# An antibody Fv against a DUF2283 protein

A glutamate on one strand of the target, a bacterial DUF2283 domain-containing protein, meets both a tyrosine and a lysine of the antibody in the starting model. All structures and binding outcomes here are computed, and none is measured.

Target: MRLHVAQEADALYLRLDDSKIVESEEVSPGIVLDFNADNQVVGVEFLHLSRRTPSVETEKLVFETVPSVAAR

Starting Fv: VH: QVQLVQSGAEVKKPGSSVKVSCKASGGNLNDFVFSWVRQAPGQGLEWMGGIVHSDRTTNYAQKFQGRVTITADESSAYMELSSLRSEDTAVYYCATGYKFSSPGTFPYWGQGTLVTVSS VL: DIQMTQSPSTLSASVGDRVTITCRASQNVYTPLAWYQQKPGKAPNLLIYKASILFTGVPSRFSGSGSGTEFTLTISSLQPDDLATYYCQQSYDGITFGQGTKVEVK

Computed backbone of the complex, before any changes:
Amino acid sequence: MRLHVAQEADALYLRLDDSKIVESEEVSPGIVLDFNADNQVVGVEFLHLSRRTPSVETEKLVFETVPSVAAR
Amino acid sequence: QVQLVQSGAEVKKPGSSVKVSCKASGGNLNDFVFSWVRQAPGQGLEWMGGIVHSDRTTNYAQKFQGRVTITADESSAYMELSSLRSEDTAVYYCATGYKFSSPGTFPYWGQGTLVTVSS
Amino acid sequence: DIQMTQSPSTLSASVGDRVTITCRASQNVYTPLAWYQQKPGKAPNLLIYKASILFTGVPSRFSGSGSGTEFTLTISSLQPDDLATYYCQQSYDGITFGQGTKVEVK
Repeated sequence: MRLHVAQEADALYLRLDDSKIVESEEVSPGIVLDFNADNQVVGVEFLHLSRRTPSVETEKLVFETVPSVAAR
Repeated sequence: QVQLVQSGAEVKKPGSSVKVSCKASGGNLNDFVFSWVRQAPGQGLEWMGGIVHSDRTTNYAQKFQGRVTITADESSAYMELSSLRSEDTAVYYCATGYKFSSPGTFPYWGQGTLVTVSS
Repeated sequence: DIQMTQSPSTLSASVGDRVTITCRASQNVYTPLAWYQQKPGKAPNLLIYKASILFTGVPSRFSGSGSGTEFTLTISSLQPDDLATYYCQQSYDGITFGQGTKVEVK
């Protein structure tokens, strides 16, 4: 899984795997889904980041996971 | 800012080879795919081949298979075309884009390198 | 080999006109389709990628549509700065460009 911030393009891209993109669709303004041949989403592009309110902070990323644990 | 700066114009004799360089700056080159596209005078754009910078995987257009070699180092990509003919006279562009978000699309282009093949 | 055929080869229009350029693929290329603008003596500039997504900084009068075998670039209101040659490019299987459409302003 790879996250790309293209500051010059005012965009953020999340790529889930390396399978080939064959279809792309803007599902709402500024959100583009990329699909492989099996109709699985393999990437998400967020456009116009600086025009969002509140603005997206692209210089900081907090990555948090919730580990799988046995029930207590 | 991603910037691509190419080597200068060249005049070559038929049967020789030319090597054009493309120096990249303003990004993580391991995220890039570099391509070479040529344009003969008054003609359209013709893709020659490309290289994935991170693993050096190459792909060539069938028309140029056997005559073109594309390589890369830490900061640059190179295109060598051998057995030059007069019809290889063209402007040679390097072009690049991100391999993950829009593979095969080229938002960034070098200034072009004129290669003239004449006896 | 996927062939990309543009029409028209040359078009002449007045400032303010709506301009439409068509690109046809010899086989299904899905949506990996880009449009470029090239002015004389300059490198191409990316306008549209993924058939319909406007590249950053490109004026909103440019739009792209289509999928599969037929694609369209539209300029909603032609400006003098739009005098250029336009190329489509598929990237589904290899990379091939259309032959170009030269846009002239009357």

Numbering is sequential along each chain, and antibody residues are marked VH or VL. Each step modifies the parent, the best design so far.

## Along the target's strands

What VH F100Y with VL T31N/K50Q produces is much weaker predicted binding. No reliable pose emerges. In the parent, VH F100 lies against target R2 and R15, VL T31 hydrogen-bonds to the backbone of target V22 and S24, and VL K50 forms salt bridges with target D34 and E45. Glutamine cannot supply that charge, a plausible cause, although the substitutions are not tested separately.

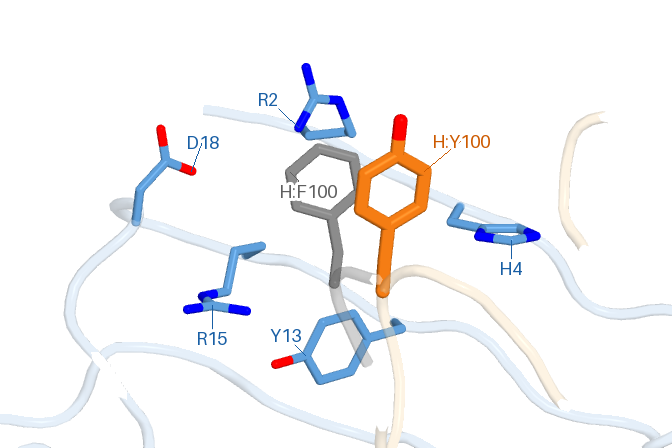
VH F100Y near target R2, H4, Y13, R15 and D18, with the old side chain gray, the new one orange and target residues blue. Only one of the repeated predictions is pictured each time, with dashes for its possible hydrogen bonds; the text goes by what most predictions agree on, which may be fewer bonds.

For predicted binding, VH S101L with VL Y92I is detrimental. The leucine keeps serine's contact with target Y13 and reaches E45, while the isoleucine retains tyrosine's contacts with target K20 and V22. Elsewhere, VH F100 loses target R15 and VH D31 loses its hydrogen bond to target H4. The bulkier leucine may shift the loop.

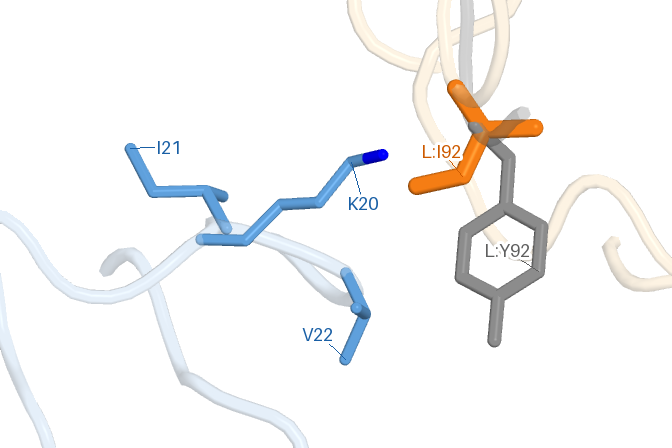
VL Y92I beside target K20, I21 and V22.

Introducing VH D31S with VL I53T is expected to lower binding sharply. The complex cannot be placed with confidence. VH D31 hydrogen-bonds to target H4 in the parent, and VL I53 rests on target E26 and V32. Serine has less reach and threonine less nonpolar surface, so either could matter.

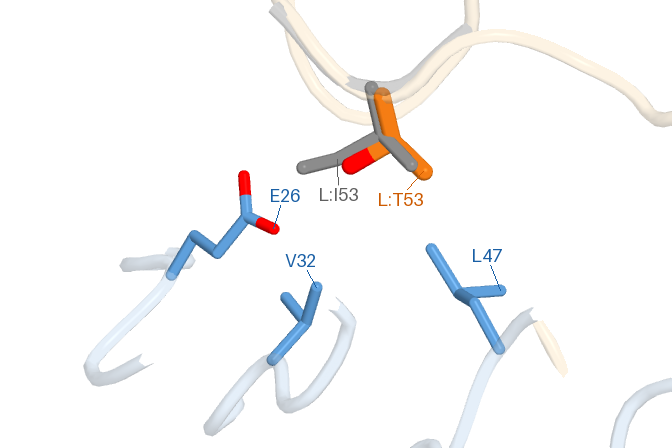
VL I53T with target E26, V32 and L47.

## Around CDR-L1 and CDR-L2

VH Y108W with VL Y30D produces weaker predicted binding. Tryptophan settles against target E8, which the tyrosine only grazes. The aspartate keeps target V22 but loses E23, perhaps because a short, negative side chain is a poor neighbor for glutamate. Contacts from VH F100 to target R15 and from VL Y92 to target K20 also recede.

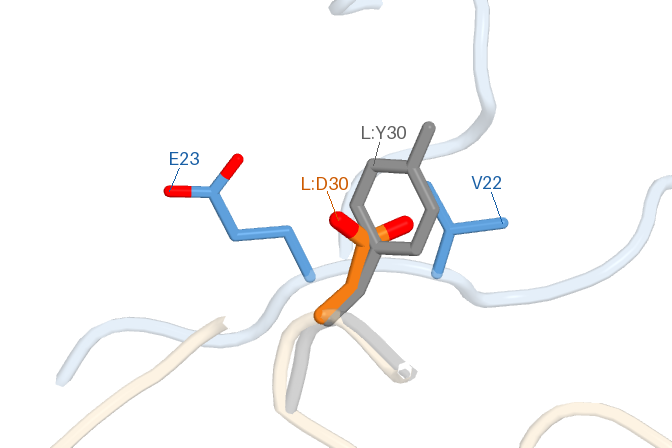
VL Y30D next to target V22 and E23.

VL Y49G/I53L is strongly detrimental to modelled binding. It yields no dependable pose. Glycine removes the framework tyrosine that touches and hydrogen-bonds to target E45, while leucine changes the branching against target E26 and V32. Losing the ring is the more drastic change, but its share is unknown.

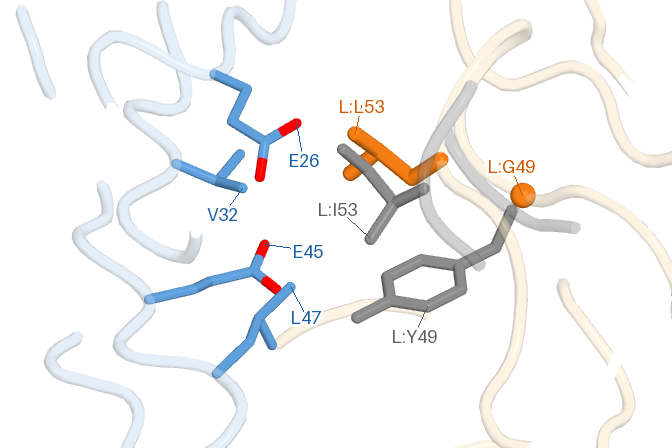
VL Y49G/I53L facing target E26, V32, E45 and L47.

Introducing VH K99G with VL Y30V lowers predicted binding. The pose is again uncertain. VH K99 has no lasting target contact, but glycine could loosen CDR-H3, and valine offers target V22 and E23 less surface than tyrosine does. The starting design remains the parent.

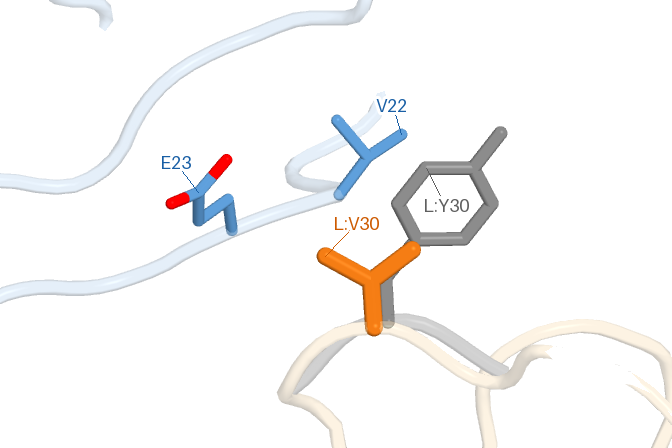
VL Y30V alongside target V22 and E23.

## CDR-H3 and the VL loops

What VH F100Y with VL P32V produces is tighter predicted binding. Tyrosine preserves the packing on target R2 and R15 and the backbone hydrogen bond to R15, and adds a hydrogen bond to R2. Valine takes over proline's contact with target V22. The pair becomes the parent even though VH D31 loses target H4. Since VH F100Y also appears in the first step, that setback probably owes more to its VL companions.

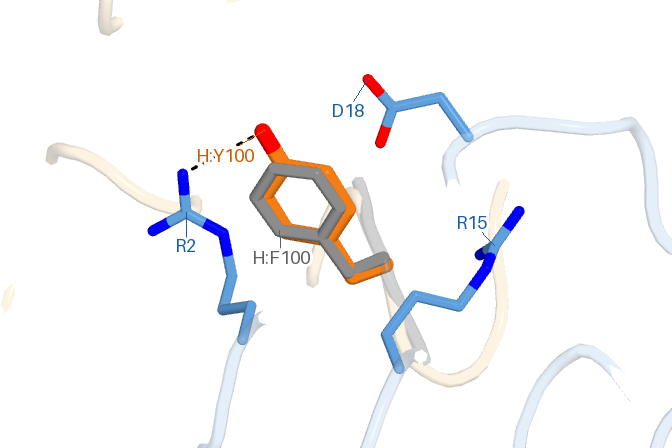
VH F100Y among target R2, R15 and D18.

For predicted binding, VL L33F/T56L is beneficial. Leucine at VL 56 extends threonine's contact with target A9 to D10, suggesting that a longer nonpolar side chain covers this patch better. VL 33 makes no steady contact in either form, though it could act indirectly. Meanwhile VH Y100 trades packing on target R15 for H4. Both substitutions carry forward.

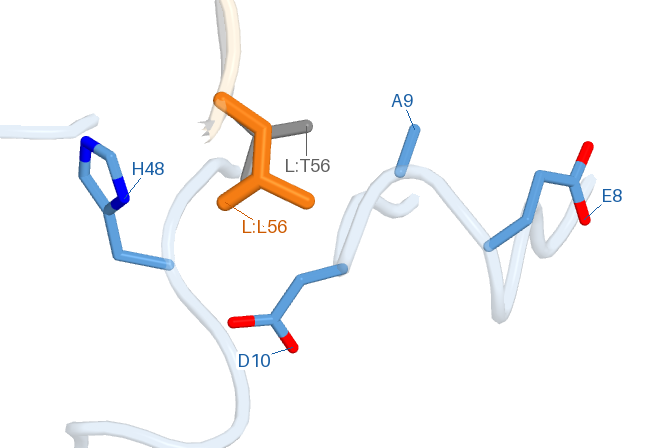
VL T56L near target E8, A9, D10 and H48.

Introducing VH G97S/K99D/P107F is expected to raise binding. None of these positions holds a steady target contact before or after, and VH Y100 even loses target R2. The contacts do not explain the gain, which might come from a change in the shape or charge of CDR-H3. All three substitutions enter the parent.

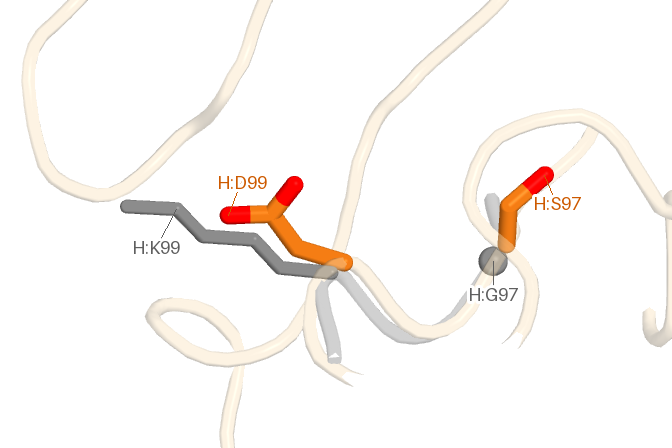
VH G97S/K99D, with no target residue close enough to draw.

## VH 100, VL 56 and their surroundings

VH F32L/Y100W produces far weaker predicted binding. In this parent, VH Y100 lies against target H4 and Y13, and VH D31 again hydrogen-bonds to H4. Tryptophan keeps the tyrosine's contacts and adds target A6, but the VH D31 bond disappears, as does VL Y92's contact with target V22. Leucine also gives up phenylalanine's faint touch on target E8. A ring that reaches further need not fit better.

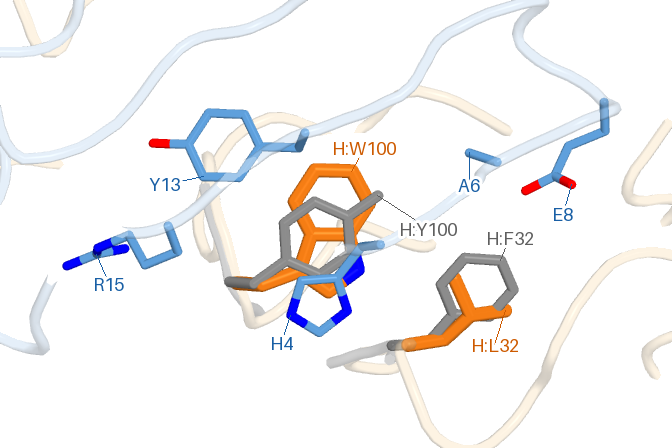
VH F32L/Y100W with target H4, A6, E8, Y13 and R15.

VH Y100W with VL L56T is detrimental to computed binding. Tryptophan again reaches target A6, and the bond from VH D31 to target H4 again breaks. Threonine only brushes target A9 and H48, where leucine covers A9 and D10, and VH Y108 leaves target E8. Either substitution could be responsible.

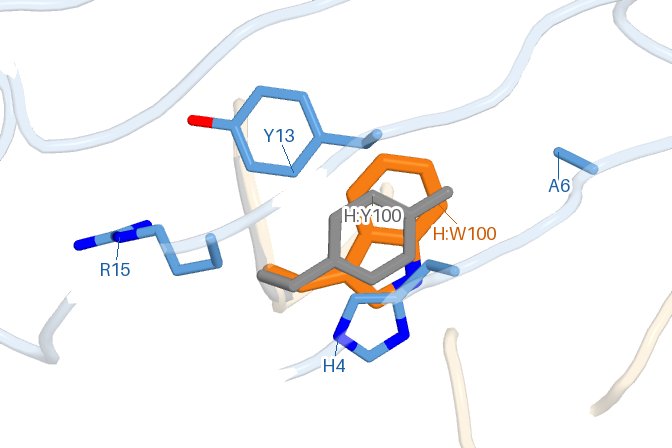
VH Y100W beside target H4, A6, Y13 and R15.

Introducing VH D31L with VL L56N lowers predicted binding. VH L31 touches target H4 but cannot hydrogen-bond through its side chain. VL N56 abandons target A9 and D10 for a hydrogen bond to target R51. That bond, and VH Y100's renewed bond to target R2, apparently do not repay the losses.

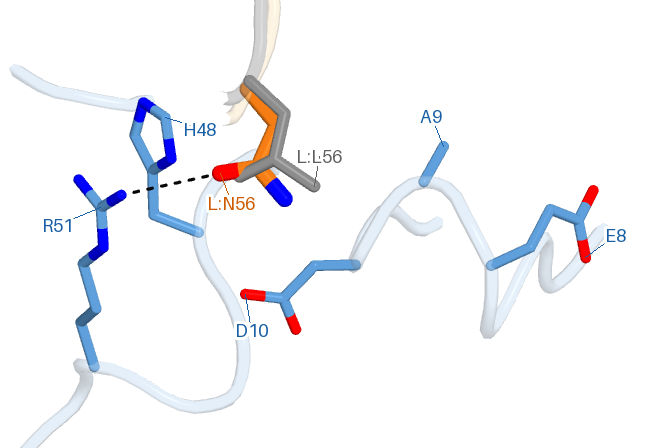
VL L56N amid target E8, A9, D10, H48 and R51.

What VH Y98H/Y100W with VL Y30M produces is a large drop in predicted binding. The parent's VH Y98 packs against target A6 and hydrogen-bonds to E8, whereas the shorter histidine holds neither. The tryptophan and methionine keep their predecessors' contacts, which points tentatively to VH 98, although contacts with target E8, E26 and K20 fade elsewhere too.

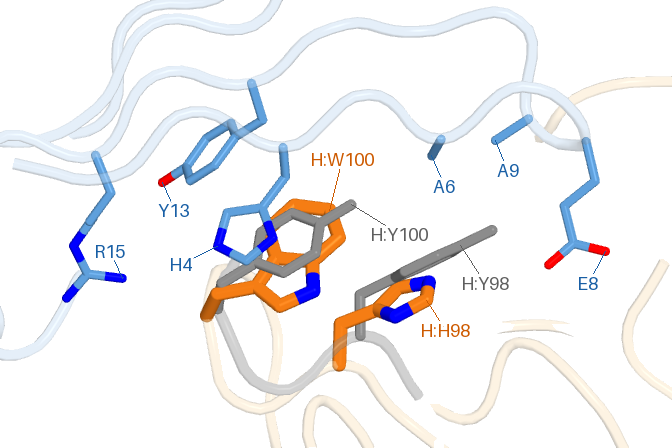
VH Y98H/Y100W near target H4, A6, E8, A9, Y13 and R15.

For modelled binding, VL V32A/L56T is detrimental. Alanine scarcely reaches target V22, and threonine again makes only glancing contact with target A9 and H48. VH D31 and VH Y108 lose their holds on target H4 and E8. Both substitutions trim nonpolar surface, a likely reason for the decline.

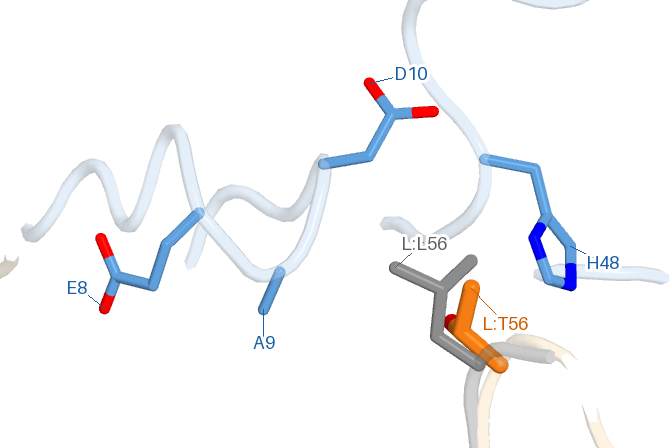
VL L56T with target E8, A9, D10 and H48.

## The acidic patch and the H4 face

Introducing VL K50S/Y92I is expected to lower binding greatly. Serine forfeits the salt bridges to target D34 and E45 and only skims S24. Nearby, VL Y49 loses its hydrogen bond to target E45 and VL I53 loses target E26. Isoleucine once more keeps the contacts at VL 92, so the missing positive charge is the likelier cause, in agreement with the first step.

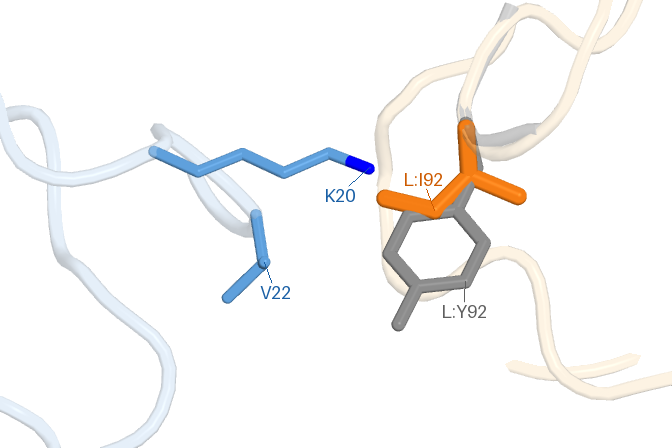
VL Y92I against target K20 and V22.

VH Y98D/Y100W produces much weaker predicted binding. Aspartate loses tyrosine's hold on target A6 and E8 and just grazes H4, and its charge may be unwelcome near E8. Tryptophan adds packing on target R2 and R15 and a hydrogen bond to H4, seemingly without compensating. The parent stays.

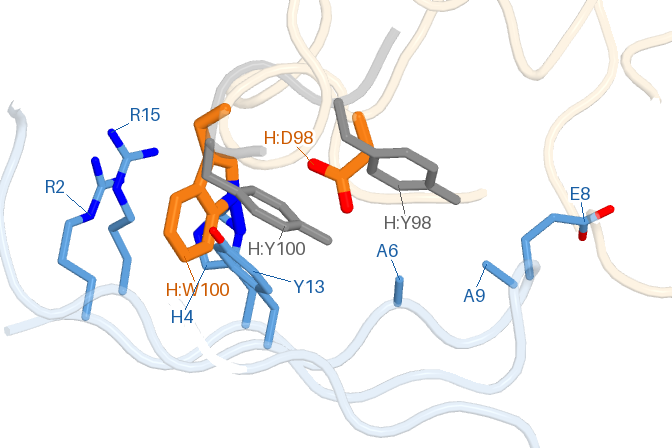
VH Y98D/Y100W among target R2, H4, A6, E8, A9, Y13 and R15.

## What the target wants

The best design carries VH G97S/K99D/F100Y/P107F and VL P32V/L33F/T56L. It has a confidently modelled interface and is predicted to bind far better than the start.

Final Fv: VH: QVQLVQSGAEVKKPGSSVKVSCKASGGNLNDFVFSWVRQAPGQGLEWMGGIVHSDRTTNYAQKFQGRVTITADESSAYMELSSLRSEDTAVYYCATSYDYSSPGTFFYWGQGTLVTVSS VL: DIQMTQSPSTLSASVGDRVTITCRASQNVYTVFAWYQQKPGKAPNLLIYKASILFLGVPSRFSGSGSGTEFTLTISSLQPDDLATYYCQQSYDGITFGQGTKVEVK

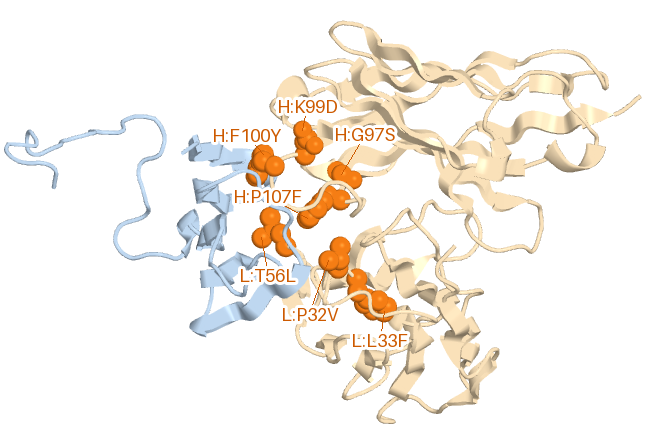
The final complex, with the target pale blue, the Fv pale orange and side chains that differ from the start as orange spheres.

The predictions favor a positive charge at VL 50 for target D34 and E45, with tyrosine at VL 49 donating a hydrogen bond to E45. Around target V22 they favor tyrosine at VL 30 and 92, valine at VL 32, and VL T31 bonded to the target backbone. Nonpolar side chains suit VL 53, against target E26 and V32, and VL 56, where leucine covers target A9 and D10.

On VH, they favor tyrosine at 98 for target A6 and E8, tyrosine at 100 for target H4 and Y13, and aspartate at 31 to hydrogen-bond with H4. VH S97, D99 and F107 are favored as a group despite lacking steady contact.

The models argue against neutralizing VL 50, shortening VH 98 or VL 30, placing a small polar residue at VL 56, and enlarging VH 100 to tryptophan. Every substitution is tested in combination, so these preferences remain inferences.